Q: The target is a response regulator from DPANN group archaea, possibly a single domain of it, and the binder is a nanobody.

Target: MEKKDNQQDNKNTFKKEGKAKTAAKKTVLIIEDQDAIAEAERIILQDQYNVHLASDGLEGLKKVRAIRPDAVVLDIMMPHVDGFEVCKQIREDPSLNHVKIVMVTSKNREHDEQKGMGIGADDYIMKPFEPVELLHVLQQMLG

Starting design: QVQLQESGGGLVQAGGSLRLSCAASGNTSNIASMGWYRQAPGKEREFVAAINLRGRTFYADSVKGRFTISRDNAKNTVYLQMNSLKPEDTAVYYCASGGTRYWGQGTQVTVSS

The two are predicted to dock like this:
């Protein structure tokens, strides 16, 4: 019998969940066409944020308008509608002026940071990145 | 609402220096990045420099090595130190915050040969 260490385990009831509920979680939309990367980013963020995914720029634009997230984690290199175009369209829409944009770039495209800042991104993260870097950037922008 | 006020522009001879300031007021808790843009007569507004909350700086190629952006978070102020000025730097310089979501009114920089 057992088992009850479920009672465990009551302690398990101390998952600190209550501490995180003093205010509503902020919402983050991840726009990334590579499923493995998108899932890694979701795993990094899901304990602190309400996370949504979009697998391309067109889906991303549809979802940013529907969800109105607090922030977007936006991959630059995507087929058809790339991250620069997504960033530009968000910034051209006054109803989305609240949205913070963190762009994700690779080391082979470091010059893309200048272009993104010119279009209106709020910050950049270079792949590969440590999980703590993504969390830190979002925490500074969102609180 | 964030309000941005630029200052420090003026007339300077080529090779000279100017320091621009941009003070932010209003709901400044939402400011993530701050930056400088410029617009010369007959040209589109172009990126000059930006600094993020972590203090990382970004520069247009045309100003690297000559301009330095910095920020004082206690004063909610960003600065642009412009050295080795050239006539091509003549423009109205605009402060921007939150990427390009908020803009100042601009300050004129004129570099005479």
């Amino acid at each position: 019998m057992e088992k009850k260490d479920n009672q465990q385990d009551n302690k398990n009831t101390f998952k600190k969940e209550g501490k995180a509920k003093t205010a509503a979680k902020k919402t983050v939309l991840i726009i990334e066409d590579q499923d493995a990367i998108a899932e890694a980013e979701r795993i990094i963020l899901q304990d602190q944020y309400n996370v949504h995914l979009a697998s391309d720029g067109l889906e991303g634009l549809k979802k940013v308008r529907a969800i109105r997230p607090d922030a977007v984690v936006l991959d630059i290199m995507m087929p058809h509608v790339d991250g620069f175009e997504v960033c530009k369209q968000i910034r051209e829409d006054p109803s989305l002026n609240h949205v913070k944009i963190v762009m994700v770039t690779s080391k082979n495209r470091e010059h893309d940071e200048q272009k993104g800042m010119g279009i209106g991104a709020d910050d950049y993260i270079m792949k590969p990145f440590e999980p703590v870097e993504l969390l830190h950037v979002l925490q500074q922008m969102l609180g | 609402q964030v309000q941005l006020q630029e200052s420090g522009g003026g007339l300077v001879q080529a090779g000279g220096s100017l320091r621009l300031s941009c003070a932010a007021s209003g709901n400044t808790s939402n400011i993530a990045s701050m930056g400088w843009y410029r617009q010369a007569p007959g040209k589109e507004r172009e990126f000059v420099a930006a600094i993020n909350l972590r203090g990382r700086t970004f520069y247009a190629d045309s100003v690297k090595g000559r301009f330095t952006i910095s920020r004082d978070n206690a004063k909610n102020t960003v600065y642009l130190q412009m050295n080795s000025l050239k006539p091509e730097d003549t423009a109205v310089y605009y402060c921007a915050s939150g990427g390009t979501r908020y803009w100042g009114q601009g300050t004129q920089v004129t570099v005479s040969s």

How does this design sit on the target?

A: Every structure and binding outcome here is predicted from a model of the interface, not measured. Numbering runs sequentially along each chain, not by an antibody scheme.

The nanobody's framework residues Y37 and F47 meet a target helix at M117 and G118, while CDR1 lies against the target's loop residue D122. In CDR2, N52, R54 and R56 engage acidic target residues, including E113 and D123. CDR3 reaches toward the target's G120 and N97.

Q: What happens with L53Q/R101Y?

A: Predicted affinity is about unchanged, so the starting design remains the current lead. In CDR2, Q53 rests on target Q140 as leucine did. In CDR3, Y101 escapes arginine's closeness to the target's positive R91 and K100 and hydrogen-bonds to the backbone of I90, but gives up a salt bridge to D122. These effects may cancel.

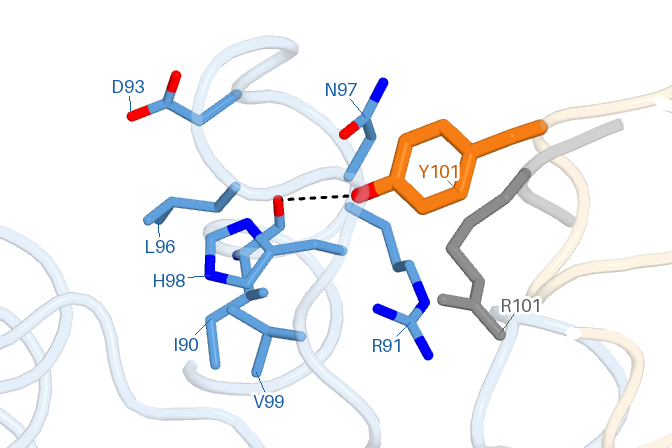
R101Y is shown with the old side chain in gray, the new one in orange, and target residues including I90, R91 and N97 in blue. The close-ups each come from a single predicted structure, whose polar contacts are dashed; the description keeps to bonds found in a majority of the models.

Q: And G99W/R101Q, both in CDR3?

A: That variant comes out behind in the prediction. It has no reliable pose, so any explanation is an inference. The binder's G99 grazes the target loop from G120 to D122, where tryptophan may not fit, and glutamine cannot reproduce R101's salt bridge.

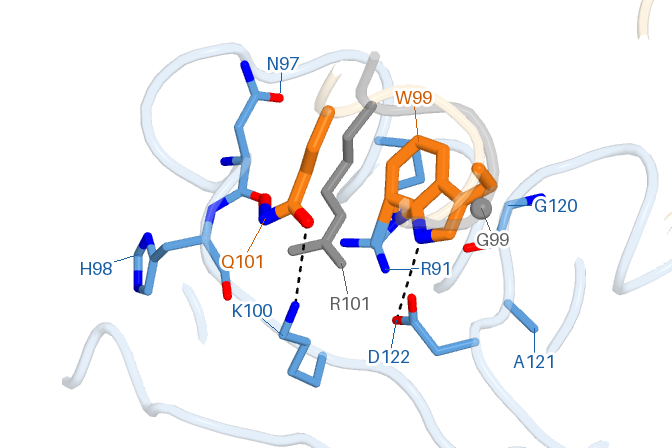
G99W/R101Q is shown with target R91, N97, K100 and G120 to D122.

Q: How does N52K/L53S fare in CDR2?

A: Predicted affinity falls, and the nanobody's placement becomes uncertain. Its N52 had been hydrogen-bonding to target D123, with L53 against target Q140. Lysine complements aspartate's charge but may be too long here, though the serine could also contribute.

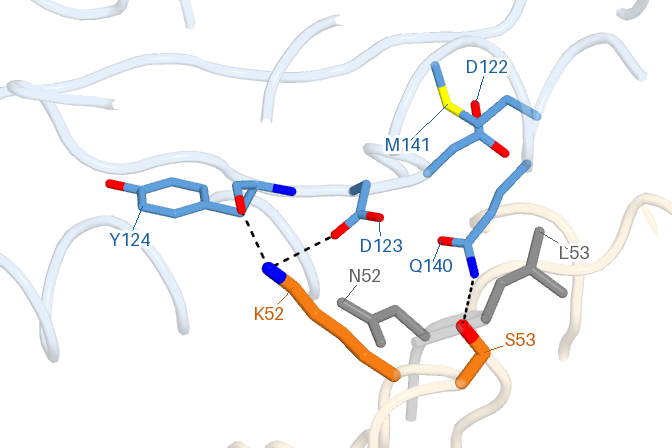
N52K/L53S appears beside target D122, D123 and Q140.

Q: What about A32R/N52Q?

A: The pair is predicted to destabilize the complex, and no dependable pose emerges. In the current lead, CDR1's small A32 sits against target D122 and M141. Arginine may crowd that spot, or glutamine's extra carbon may misplace the amide that bonds to target D123.

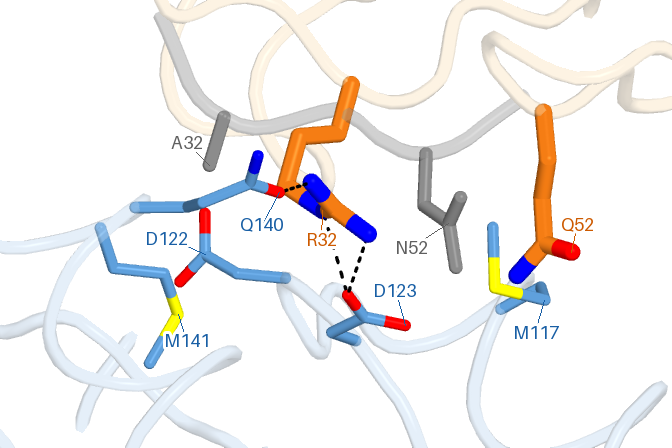
A32R/N52Q is drawn with target D122, D123 and M141.

Q: What does N52F/R56D do?

A: It comes out behind in the prediction, with its new contacts unresolved. Phenylalanine cannot make the side-chain hydrogen bond to target D123. The binder's R56 had a salt bridge to target E113, and aspartate would probably turn that attraction into repulsion.

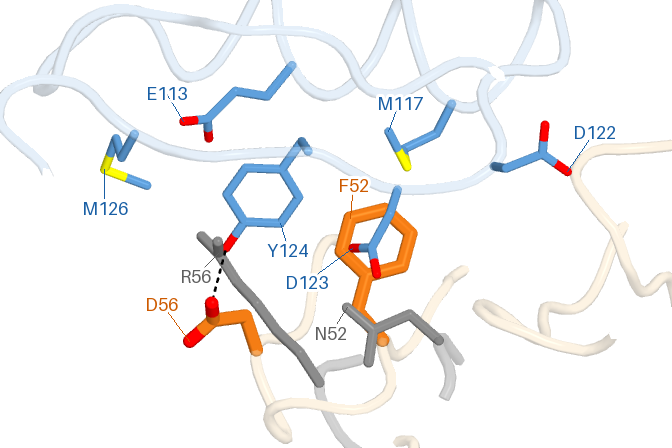
N52F/R56D is shown near target E113, M117 and D123.

Q: And A50L/R101L?

A: Predicted affinity falls, and there is no trustworthy pose to inspect. CDR2's A50 only brushes target M117, but that need not mean there is room for leucine. Meanwhile, leucine at binder position 101 lacks the charged group that paired with target D122.

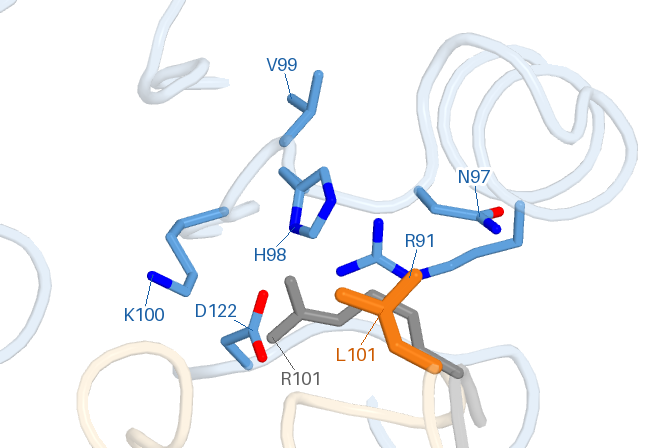
R101L is shown among target R91, N97, K100 and D122.

Q: How about S33T/Y59R?

A: The prediction is about level, so neither is kept. In CDR1, T33 hydrogen-bonds to the backbone of target D122, where serine simply touched that residue. CDR2's position 59 still bonds to target Q114 through its own backbone, which may explain its tolerance. Losses elsewhere, including R54's salt bridge to target E133, may offset the gains.

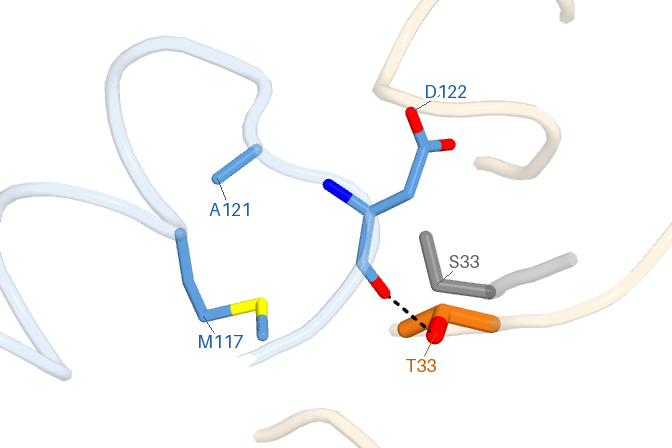
S33T appears with target M117, A121 and D122.

Q: What comes of A32Y/T100R?

A: Predicted affinity rises, and this variant becomes the current lead. Y32 keeps alanine's contacts with target D122 and M141, extends to Q140, and hydrogen-bonds to D123. Tyrosine's ring and hydroxyl seem suited to this partly nonpolar, partly acidic patch. In CDR3, where threonine leaned on target G120, R100 also bonds to the target backbone at G118 and I119. Some contacts elsewhere are lost, and neither mutation can be credited alone.

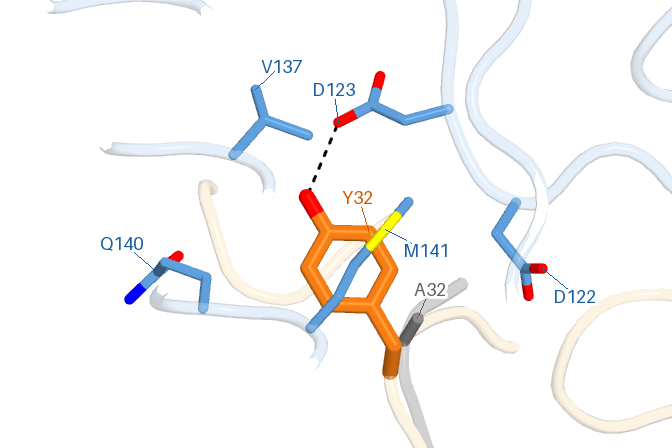
A32Y is shown with target D122, D123, Q140 and M141.

Q: On that background, what does S33D/N52D do?

A: Predicted affinity falls sharply, leaving no credible pose. The binder's S33 lies near target D122, and its N52 bonds to target D123. Placing two aspartates opposite two others probably causes charge repulsion.

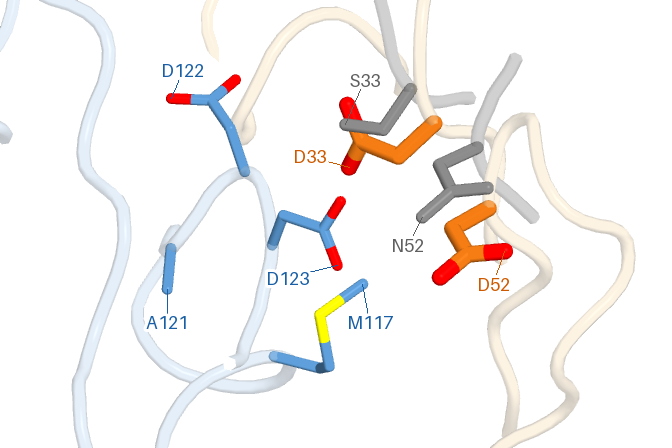
S33D/N52D is drawn beside target M117, D122 and D123.

Q: And N52S/L53A?

A: This pair comes out behind in the prediction. S52 still hydrogen-bonds to target D123, and A53 loses only a marginal contact with target Q140. However, the binder's Y32 loses its hold on target D122 and D123. The cost may therefore be indirect, outweighing the return of R54's salt bridge to target E133.

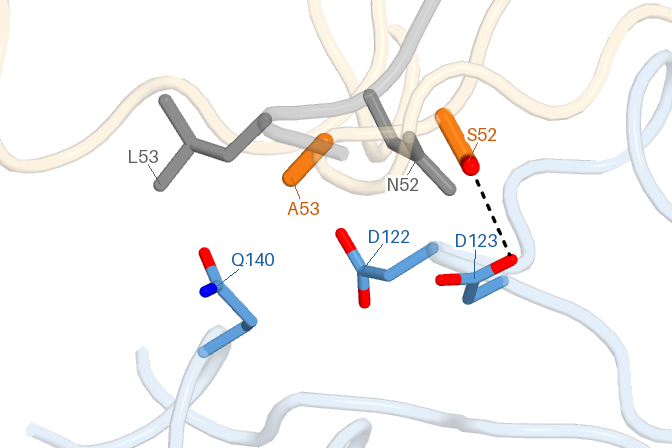
N52S/L53A is shown with target D122, D123 and Q140.

Q: How does L53K/F58H compare?

A: Predicted affinity holds about steady, and the current lead stays. K53 skims target Q140 just as leucine did. Also in CDR2, H58 keeps phenylalanine's contacts with target E113 and M117 but not Y124, suggesting that another flat ring can serve here.

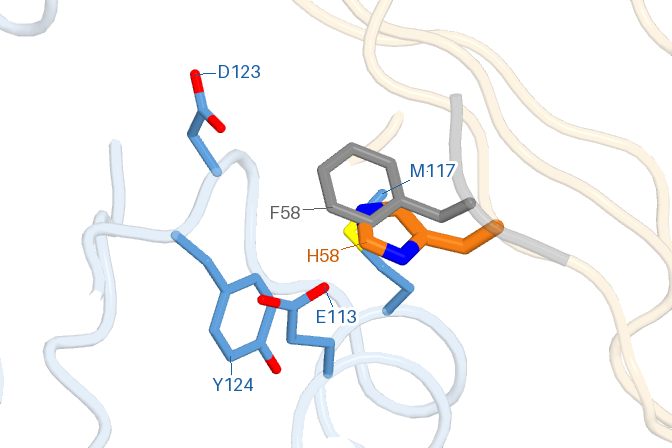
F58H appears alongside target E113, M117 and Y124.

Q: What about S33R by itself?

A: It is predicted to stabilize the complex greatly, and it joins the current lead. Serine hardly reached target D122. Arginine lies against target M117 and D122 and hydrogen-bonds to the backbone of M117 and A121, while the binder's N52 gains a bond to the backbone of target D122. The gain belongs to this single mutation, probably because arginine can reach backbone carbonyls while bringing positive charge to an acidic area.

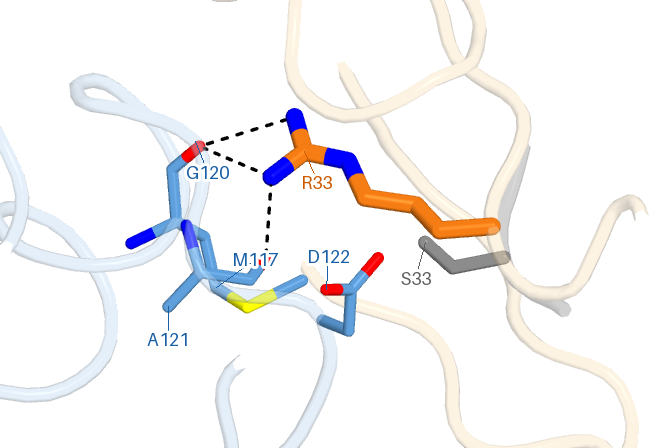
S33R is shown with target M117, G120, A121 and D122.

Q: What happens with F58W/R101A?

A: The variant comes out ahead in the prediction, and both mutations are carried forward. F58 had been resting on target M117, whereas W58 covers both M117 and E113 and hydrogen-bonds to the latter, as its indole NH allows. A101 keeps the contact with target N97 and drops the one with P94. The added contacts point to tryptophan, but removing a positive charge near the target's basic residues could also help.

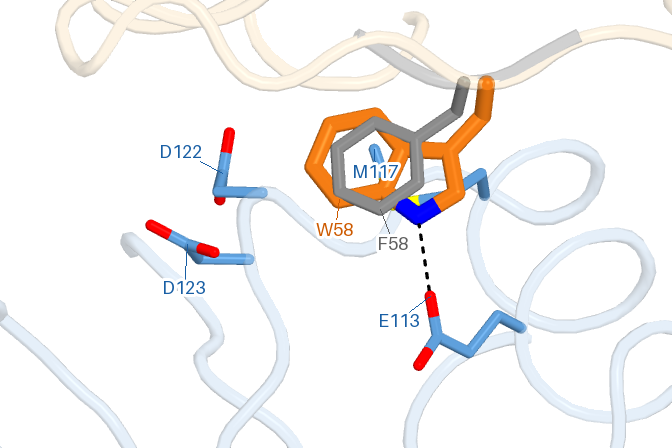
F58W is drawn with target E113, M117, D122 and D123.

Q: And L53M?

A: It makes little difference to predicted affinity and is not kept. Leucine's faint contact with target Q140 gives way to no consistent contact, suggesting that this position contributes little.

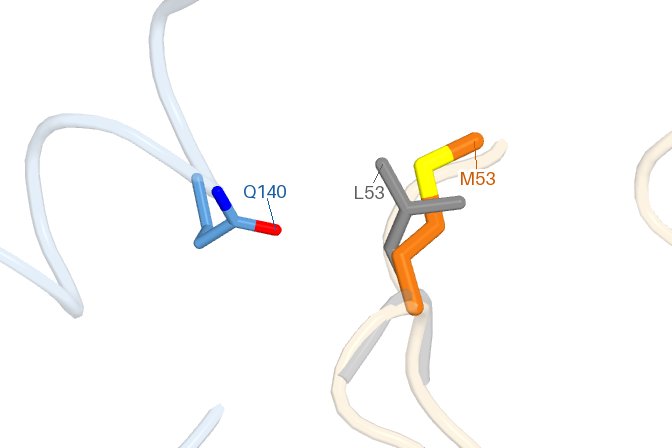
L53M is shown with target Q140.

Q: How does R33P/A101R fare?

A: It comes out far behind in the prediction. P33 still touches target M117 and D122 but cannot donate arginine's hydrogen bonds, and neighboring Y32 loses contact with target K100 and D122. The restored R101 touches target N97, as alanine did. Proline is the likelier cause, since earlier leads carried R101, though this variant does not separate them.

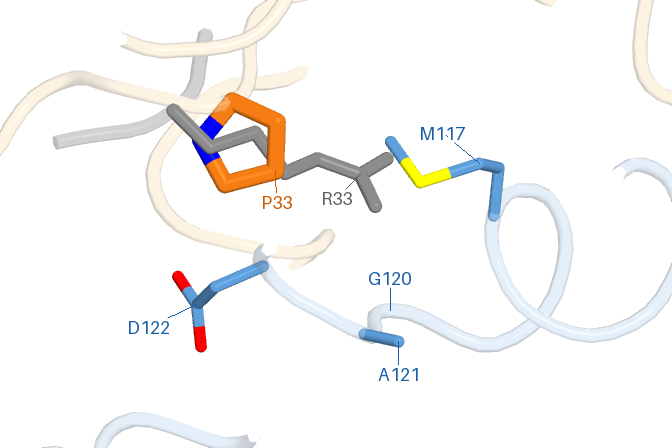
R33P appears beside target M117, A121 and D122.

Q: What does N30D do in CDR1?

A: It is predicted to destabilize the complex. The backbone of N30 hydrogen-bonds to target K100, whereas D30 scarcely meets that lysine despite its opposite charge. The binder's S29 picks up such a bond, but Y32 loses contact with target K100, and Y37 loses its bond to target M117 and its packing against G118. This suggests a shift in how the nanobody sits.

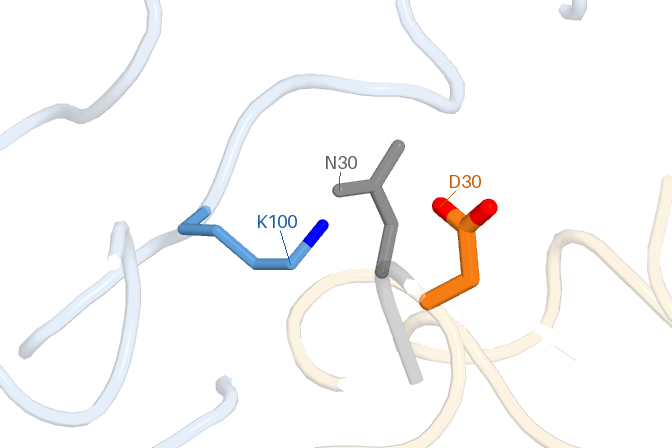
N30D is shown with target K100.

Q: And Y32R/N52K?

A: Predicted affinity falls steeply, with no reliable placement for the variant. It replaces Y32's broad contact and N52's hydrogen bonds to target D122 and D123. Positive charge alone apparently cannot substitute for that fit.

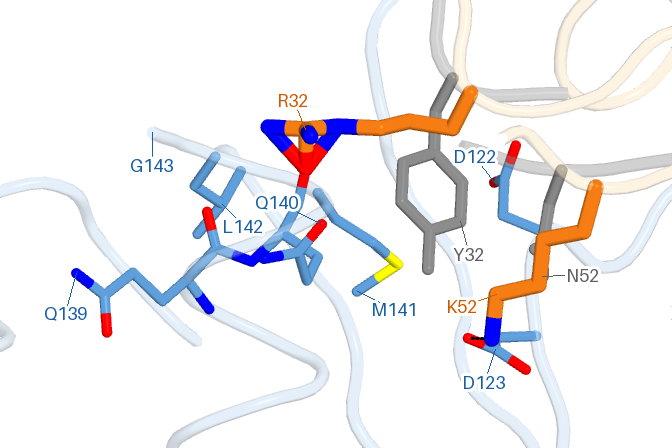
Y32R/N52K is drawn with target D122, D123, Q140 and M141.

Q: Which design is best overall?

A: The current lead, carrying A32Y/S33R/F58W/T100R/R101A, comes out far ahead of the start in the prediction, with a confidently modeled interface.

Final design: QVQLQESGGGLVQAGGSLRLSCAASGNTSNIYRMGWYRQAPGKEREFVAAINLRGRTWYADSVKGRFTISRDNAKNTVYLQMNSLKPEDTAVYYCASGGRAYWGQGTQVTVSS

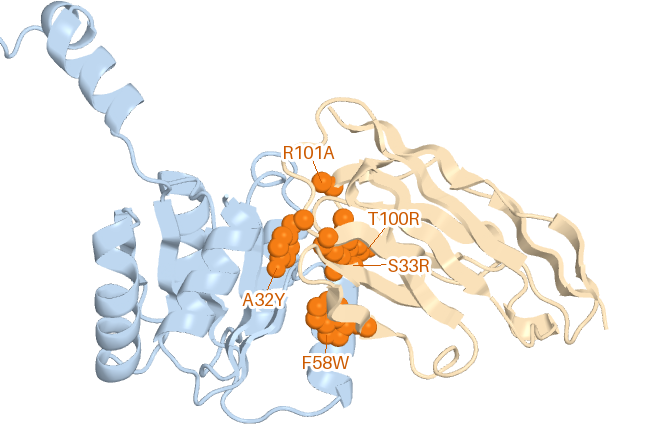
The whole final complex shows the target in pale blue and the binder in pale orange, with side chains that differ from the start as orange spheres.

Q: What does this target want from a binder?

A: The predictions favor close packing and hydrogen-bond donors along the target's M117 to D123 stretch. The clearest case is arginine at binder position 33, reaching the target backbone. Tyrosine at 32 with arginine at 100, and tryptophan at 58 with alanine at 101, are favored as pairs. The binder's Y37 and F47 supply aromatic packing on the target helix, while its R54 and R56 pair with target D123 and E113.

The predictions also favor keeping asparagine at binder positions 30 and 52, although every replacement at 52 comes with a second mutation. Position 53 appears tolerant. They disfavor acidic residues facing the target's acidic patch, proline at 33, and possibly extra bulk at 50 and 99. Positive charge seems to help only where the side chain also fits.